# Varying an antibody Fv against a Streptomyces ABM domain-containing protein

An arginine stood out from a helix of the target, an ABM domain-containing protein from Streptomyces, offering a long flank for packing and a charged tip for polar partners. The binder facing it was an antibody Fv, whose VH and VL chains are each numbered sequentially here. All structures and outcomes were computed predictions, and none was tested at the bench.

Target sequence: MPLPETNDAGRGSVMFVNRFTLSGSAEDFEAAFAGTAEFLCRRPGFRWHTLLVPAETGHRAAGTRPQYVNVAVWDDEASFRAALAHPNFPAHAAALRALSTSEPALYRHRQVRVAPDVPAPSGPGGWSV

Starting binder: VH: QVQLQESGPGLVKPSETLSLTCTVSGFLSVMDSYHWVRQAPGKGLEWLGVIFVEGSTVYNTPFTSRLTISVDTSKNQFSLKLSSVTAADTAVYYCARLEYTYFDHWGQGTLVTVSS VL: EIVLTQSPDFQSVTPKEKVTITCRASQSVEKMFHWYQQKPDQSPKLLIKHATTLESGIPSRFSGSGSGTDFTLTINSLEAEDAATYYCQQSKSQLLTFGQGTKLEIK

Predicted complex (target, then binder):
């Protein structure tokens, strides 16, 4: 049964979620990720992204591998696919793969809520974050 | 260590539907795309179409009315159905993964013969 | 549709000779262009990606050049194991295409 709030699956923006488990240092990973993000943010159809860590900052025991999550929004699936097909993308992907493994997934919006006193998302990007 | 393996009947009667499945030994990734390519005996490679993990497809122009590619992410499989086959559809059928813009992994291929 | 035209269709060559295979695209594919080798009764194997980058594990006697519409695969000192059919492929278009193939045989 399709959900009633969002029914534009072939034309709506898509959200890319990629979870990284690091095998290298966090400093090296963030530097490589920044380079990748700089490249991707200039691709047609990119809206925004955020790189996340767990909000809990408790002590990590030796041997615990840090995890990061990237959330990125694109105008549509075609824009996302075109960015991945860019001849320079493989080098960025290789830099991250040297420092991590990942679990990528692509999502469509089903429901969007914004607090009553905040402007609703509209047009490319939604929020100015 | 990705491996692809085609399976399905090797003999199909004219006018019936050719049906094949490709099993991927890793996980299907949204970063890649999954393709069918065929090769008639003594002939070159012919691209048939692609499916992405989320289900979208692109088919080569001569096949748009007869070809269906589908994906089952829970089984790490994607499938091909080609309807109304003739002897011209006799070929080795390959499944393949496109990483970025090139095919980095191919199945071993399976011969499908269309014969009355 | 982007048409890839290979030349020659067939070549009989002597070991240790230099072999050149060309592929011309009907419109620019930039560097979204790749070479594959297919030995008899085997699946194709990626040789060169993005026109010039040698795939890991491929012998250095193989090289590629070109950009845009004109591309060349070179085998600098042919070995008997290089007897195969070679295909070019483009991914500039969503409708992927292959060249018709070039068959190399050893004399």
């Amino acid at each position: 049964m399709p959900l009633p709030e969002t029914n534009d699956a072939g034309r709506g923006s898509v959200m890319f979620v990629n979870r990284f488990t690091l095998s290298g240092s966090a400093e090296d990973f963030e530097a490589a990720f920044a380079g990748t993000a700089e490249f991707l943010c200039r691709r047609p159809g990119f809206r925004w992204h955020t790189l996340l860590v767990p909000a809990e900052t408790g002590h990590r025991a030796a041997g615990t591998r840090p995890q990061y999550v990237n959330v990125a929004v694109w105008d549509d699936e075609a824009s996302f696919r075109a960015a991945l097909a860019h001849p320079n993308f493989p080098a960025h992907a290789a830099a991250l793969r040297a420092l991590s493994t990942s679990e990528p997934a692509l999502y469509r919006h089903r429901q969007v809520r914004v607090a009553p006193d905040v402007p609703a998302p509209s047009g490319p990007g939604g929020w100015s974050v | 260590q990705v491996q692809l393996q085609e399976s399905g009947p090797g003999l199909v009667k004219p006018s019936e539907t050719l049906s094949l499945t490709c099993t991927v030994s890793g996980f299907l990734s949204v970063m890649d795309s999954y393709h069918w390519v065929r090769q008639a005996p003594g002939k070159g490679l012919e691209w048939l179409g692609v499916i992405f993990v989320e289900g979208s497809t692109v088919y080569n122009t001569p096949f748009t009315s007869r070809l269906t590619i589908s994906v089952d992410t829970s089984k790490n499989q994607f499938s091909l159905k080609l309807s109304s086959v003739t002897a011209a559809d006799t070929a080795v059928y390959y499944c393949a993964r496109l990483e970025y813009t090139y095919f980095d992994h191919w199945g071993q291929g399976t011969l499908v013969t269309v014969s009355s | 549709e982007i048409v890839l035209t290979q030349s020659p269709d067939f070549q009989s060559v002597t070991p240790k000779e230099k072999v050149t295979i060309t592929c011309r695209a009907s419109q620019s594919v930039e560097k979204m262009f790749h070479w594959y080798q297919q030995k008899p009764d085997q699946s194709p194997k990626l040789l060169i990606k993005h026109a010039t980058t040698l795939e890991s594990g491929i012998p250095s006697r193989f090289s590629g050049s070109g950009s845009g519409t004109d591309f060349t695969l070179t085998i600098n000192s042919l070995e008997a194991e290089d007897a195969a059919t070679y295909y070019c492929q483009q991914s500039k278009s969503q409708l992927l295409t292959f060249g018709q193939g070039t068959k190399l045989e050893i004399k």

Each mutant was made from, and compared with, the best design so far, called the parent sequence. Binder residues carry a VH or VL label, and all others belong to the target.

## VH Y100L

Leucine replaced VH Tyr100, which lay in CDR-H3 against Phe89, Pro90 and Ala93 on a target helix. With Y100L, the binder was predicted to hold the target less firmly. No reliable binding geometry emerged, so new contacts could not be read. A branched side chain probably covered this hydrophobic patch less well than a flat ring.

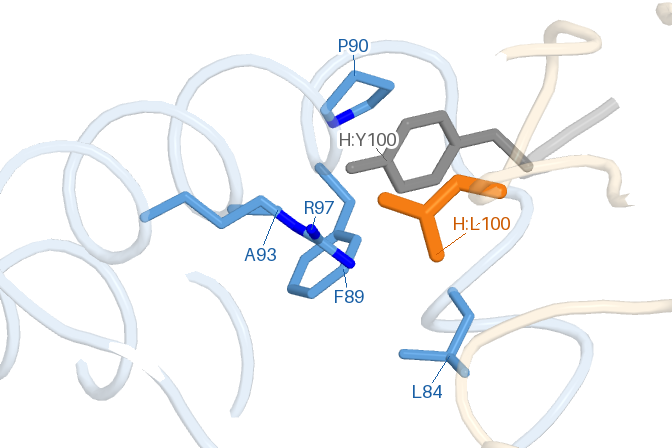
VH Y100L, with the old side chain in gray, the new one in orange, and target residues including Phe89, Pro90 and Ala93 in blue. Each close-up shows one of several predicted models, with close polar atoms joined by dashes; the discussion ignores those that don't recur across predictions.

## VH V30W and M31L

Both edits fell in CDR-H1. VH Val30 rested on the strand residues Pro104, Ala105 and Leu106 and hydrogen-bonded through its backbone to Arg81, while VH Met31 reached Phe16, Leu84, Phe89 and Pro104. As a variant of the parent sequence, this mutant was a weaker predicted binder. Its placement was uncertain. Tryptophan may have been too bulky, or leucine less adaptable than methionine.

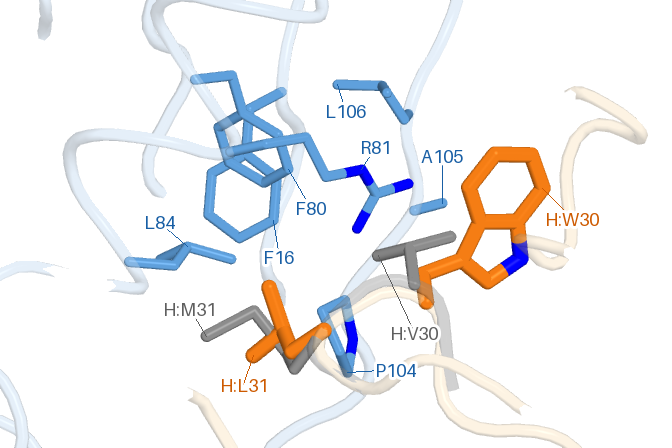
VH V30W and M31L, overlaid on the parent's pose, near target Phe16, Arg81 and Pro104.

## VH S56K and Y100H

These edits replaced VH Ser56, a CDR-H2 hydrogen-bond partner of Glu77, and VH Tyr100 on the Phe89 patch. Carrying both, the binder was expected to engage the target less readily. It could not be positioned with confidence. Histidine's smaller, more polar ring may have suited the patch poorly, though losing the serine could also have mattered.

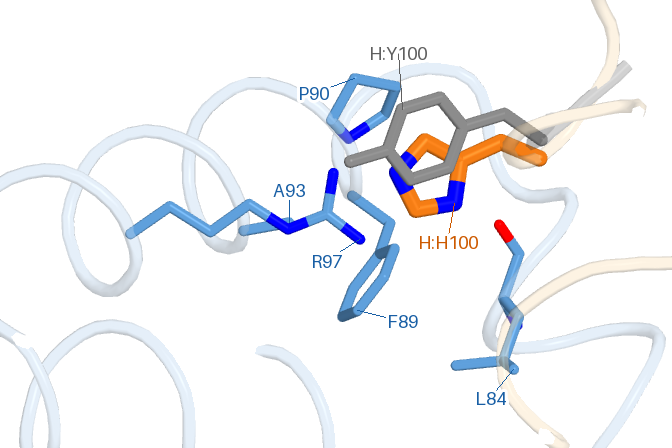
VH Y100H beside target Phe89, Pro90 and Ala93.

## VH S56G and Y100N

The same positions, facing Glu77 and the Phe89 patch, became glycine and asparagine. I'd call this pair a predicted loser for binding. The complex was too uncertain to interpret, but glycine had no hydroxyl for Glu77 and asparagine offered little hydrophobic surface, so either could have been responsible.

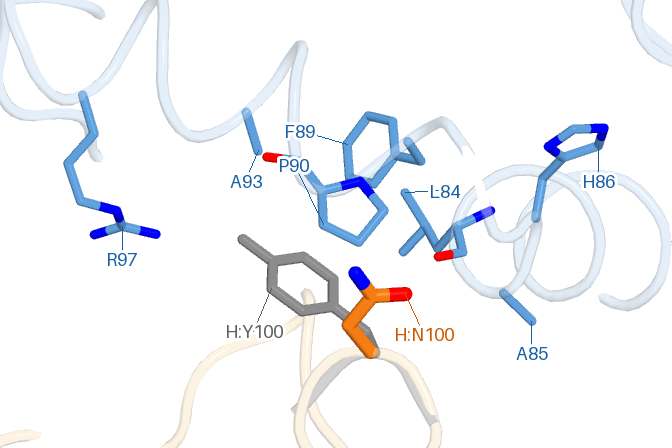
VH Y100N, superimposed on the parent's pose, with target Phe89, Pro90 and Ala93.

## VH D32E and E54F

VH Asp32 only grazed Arg81, whereas VH Glu54 formed a salt bridge with it while pressing against the like-charged Glu77. Engineered into the parent sequence, D32E and E54F loosened modelled binding. No dependable contacts could be assigned. Phenylalanine may have been too large and nonpolar for this charged corner, although its effect could not be separated from that of D32E.

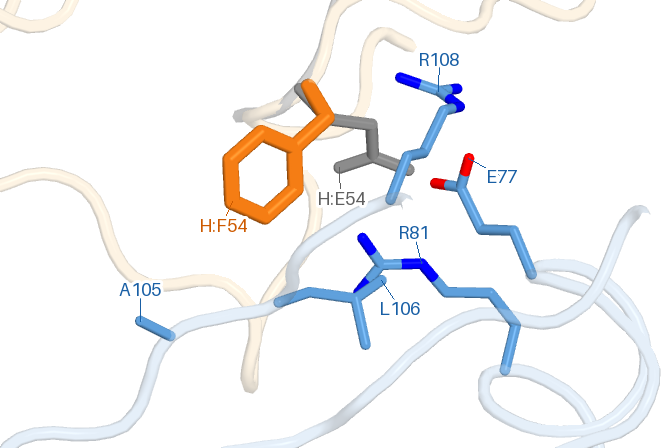
VH E54F near target Glu77, Arg81 and Arg108.

## VH Y100V and VL M32I

Valine replaced VH Tyr100 over the Phe89 patch, and isoleucine replaced VL Met32, which brushed Ala85 and Pro87 from CDR-L1. With these edits, the binder held the target less firmly in the prediction, leaving the starting design as the parent sequence. The mutant had no well-defined orientation. I suspected the missing ring, given the result with leucine alone.

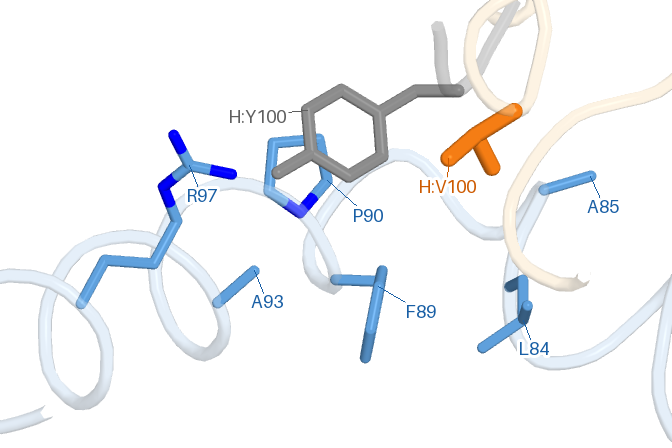
VH Y100V facing target Phe89, Pro90 and Ala93.

## VH F52Y and E54S

In CDR-H2, VH Phe52 leaned on Arg81, and VH Glu54 sat between attraction to Arg81 and repulsion from Glu77. As a variant of the parent sequence, the F52Y and E54S mutant was a far stronger predicted binder, and both edits were carried forward.

VH Tyr52 still lay against Arg81, while VH Ser54 gave up the salt bridge and hydrogen-bonded to Glu77. Exchanging repulsion between carboxylates for a hydrogen bond seemed a plausible explanation, but neither edit was tried alone, so the credit belonged to the pair.

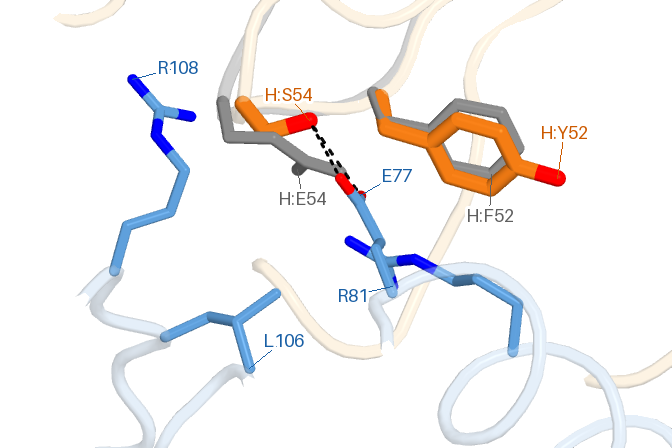
VH F52Y and E54S with target Glu77 and Arg81.

## VH T101S

This edit removed a methyl group from VH Thr101, which touched Ala85 from CDR-H3. So trimmed, the binder was predicted to bind more readily, and it became the parent sequence. VH Ser101 kept the Ala85 contact, while a salt bridge that the previous parent made between VH Glu99 and Arg97 disappeared. These contacts did not explain the gain.

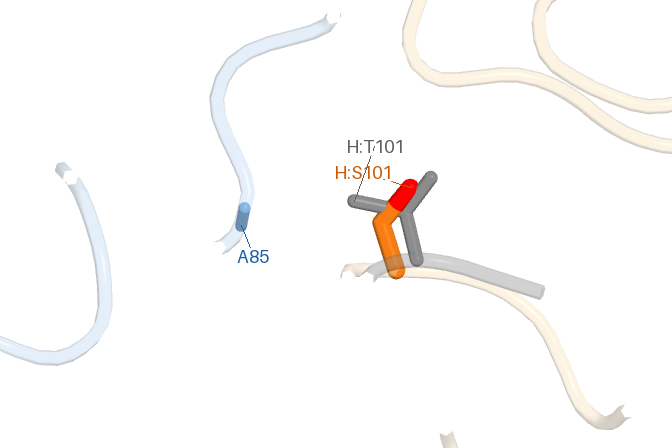
VH T101S next to target Ala85.

## VH Y100K

Lysine replaced VH Tyr100, which by now hydrogen-bonded to Arg97 as well as covering Phe89, Pro90 and Ala93. I'd call Y100K a heavy loser for predicted binding. No trustworthy arrangement was found. The edit presumably cost the ring's packing and also brought a positive charge near Arg97.

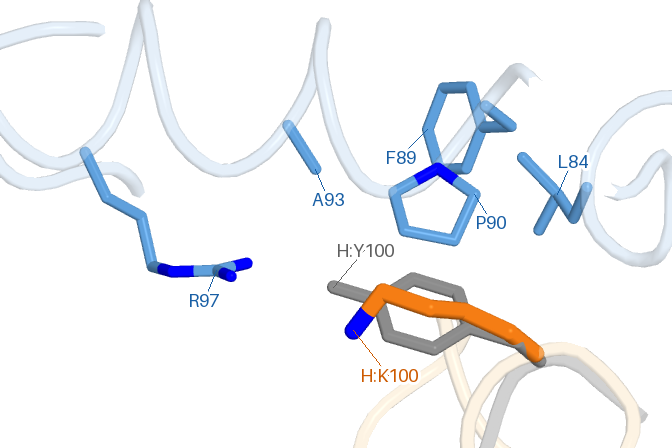
VH Y100K among target Phe89, Pro90, Ala93 and Arg97.

## VH S54R and S101T

Arginine replaced VH Ser54, the hydrogen-bond partner of Glu77, and VH Ser101 on Ala85 reverted to threonine. Built into the parent sequence, these edits greatly loosened computed binding. The new contacts were unresolved. Threonine had already fared worse than serine, and arginine, despite a charge complementary to Glu77, may have been too long or too close to Arg108.

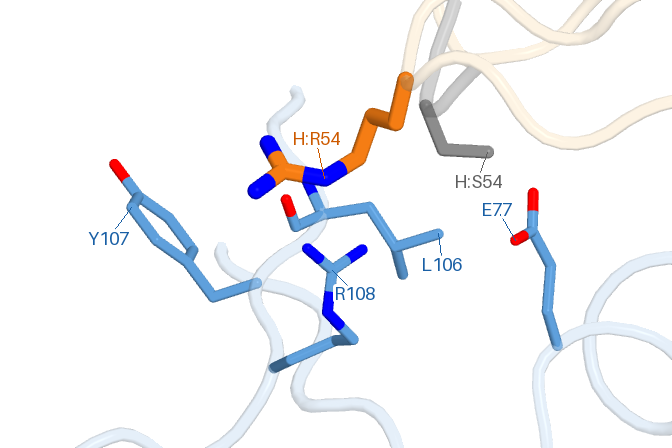
VH S54R, laid over the parent's pose, near target Glu77, Leu106 and Arg108.

## VH Y52D and S54A

This mutant lost both the VH Tyr52 ring on Arg81 and the VH Ser54 hydroxyl directed at Glu77. With Y52D and S54A, the modelled binder held the target far less firmly. It settled into no convincing position. Aspartate might have paired with Arg81, but that apparently could not make up for the packing and hydrogen bond removed together.

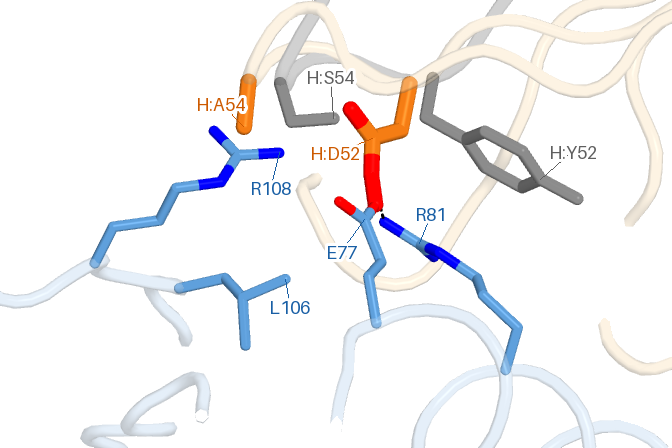
VH Y52D and S54A opposite target Glu77 and Arg81.

## VH Y100F and VL M32I

Before these edits, VH Tyr100 covered the Phe89 patch and hydrogen-bonded to Arg97, and VL Met32 had come to rest on Ala85 and Pro87. As a variant of the parent sequence, the double mutant was a stronger predicted binder, and both edits were kept.

VH Phe100 retained Phe89, Pro90 and Ala93 but lost the hydrogen bond, and VH Glu99 regained its salt bridge to Arg97. VL Ile32 touched only Pro87, and VH Met31 drew away from Phe89. Removing the hydroxyl may have freed Arg97 for the glutamate, though neither edit was isolated. VL M32I had also accompanied VH Y100V, which suggested that the earlier loss owed more to the valine.

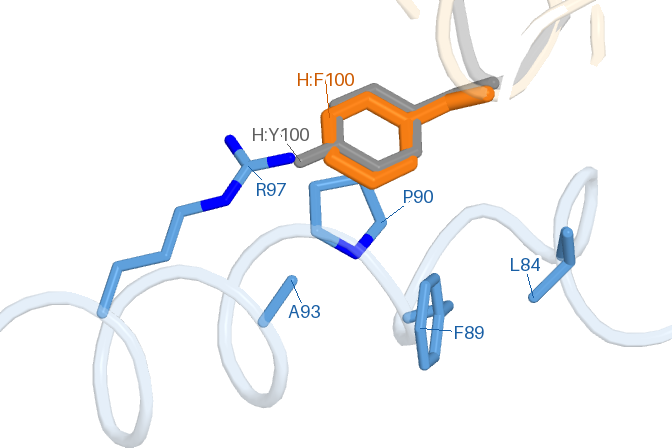
VH Y100F with target Phe89, Pro90, Ala93 and Arg97.

## VH D32E and S101K

VH Asp32 still made only glancing contact with Arg81, and VH Ser101 sat against Ala85. Bearing D32E and S101K, the binder was expected to bind far less readily. Its geometry was unreliable. Lysine may not have fitted so close to the helix, but D32E had now appeared in two weaker mutants and could not be cleared.

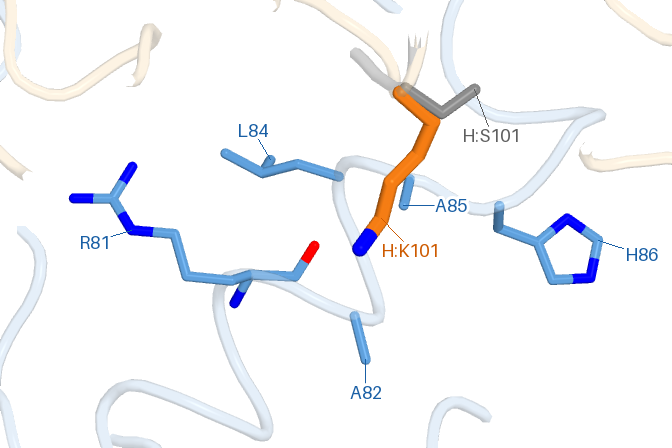
VH S101K, placed on the parent's pose, beside target Leu84, Ala85 and His86.

## VH V30I

This edit added a carbon to VH Val30, which lay along Pro104, Ala105 and Leu106. I'd call V30I neutral for predicted binding, and the parent sequence kept its valine. VH Ile30 preserved the backbone hydrogen bond to Arg81 and touched Pro104 and Leu106, but no longer Ala105. The strand seemed to tolerate a little extra bulk without rewarding it.

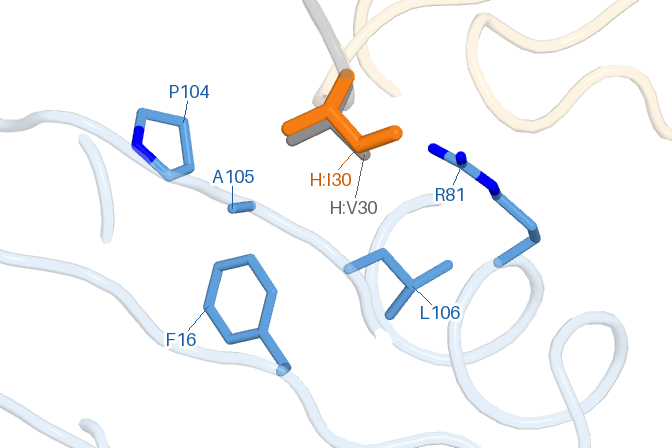
VH V30I with target Arg81, Pro104, Ala105 and Leu106.

## VH D32W and Y52Q

Both edited residues faced Arg81, VH Asp32 skimming it and VH Tyr52 lying against it. Introduced into the parent sequence, D32W and Y52Q sharply loosened predicted binding. VH Trp32 still scarcely reached Arg81. VH Gln52 contacted Glu77 and Arg81 and hydrogen-bonded to the latter, but VH Ser56 lost its bond to Glu77. The new contacts probably did not repay the loss of that bond and the ring, although the tryptophan may have contributed.

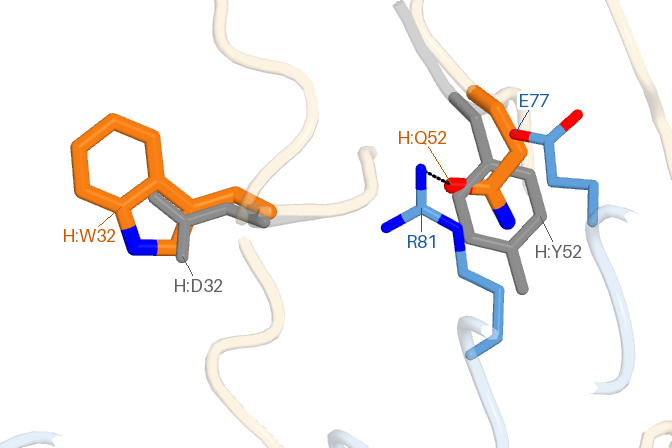
VH Y52Q and D32W near target Glu77 and Arg81.

## The resulting design and the target's preferences

The best design overall carried VH F52Y, E54S, Y100F and T101S with VL M32I, and it was predicted to bind far more strongly than the start, through a confidently modelled interface.

Final binder: VH: QVQLQESGPGLVKPSETLSLTCTVSGFLSVMDSYHWVRQAPGKGLEWLGVIYVSGSTVYNTPFTSRLTISVDTSKNQFSLKLSSVTAADTAVYYCARLEFSYFDHWGQGTLVTVSS VL: EIVLTQSPDFQSVTPKEKVTITCRASQSVEKIFHWYQQKPDQSPKLLIKHATTLESGIPSRFSGSGSGTDFTLTINSLEAEDAATYYCQQSKSQLLTFGQGTKLEIK

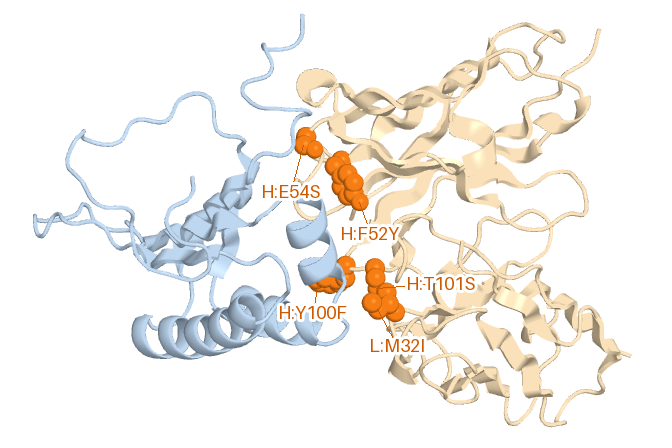
The whole final complex, with the target in pale blue, the binder in pale orange and the side chains changed from the start as orange spheres.

The predictions favored hydrophobic packing in two regions. One took a six-membered aromatic ring at VH 100 over Phe89, Pro90 and Ala93, flanked by VL Ile32 on Pro87 and VL His50 on Pro87 and Pro90. The other took valine or isoleucine at VH 30 along the strand, its backbone bonded to Arg81, with VH Met31 reaching Phe16, Leu84 and Pro104.

Around these, they favored an aromatic residue at VH 52 against Arg81, small hydroxyl side chains at VH 54 and VH 56 for Glu77, serine at VH 101 against Ala85, and VH Glu99 paired with Arg97. They disfavored aliphatic, smaller polar or positively charged replacements at VH 100. On the less certain evidence of paired edits, they also argued against losing the ring at VH 52, placing an acid beside Glu77, or putting bulky side chains at VH 30, VH 54 or VH 101.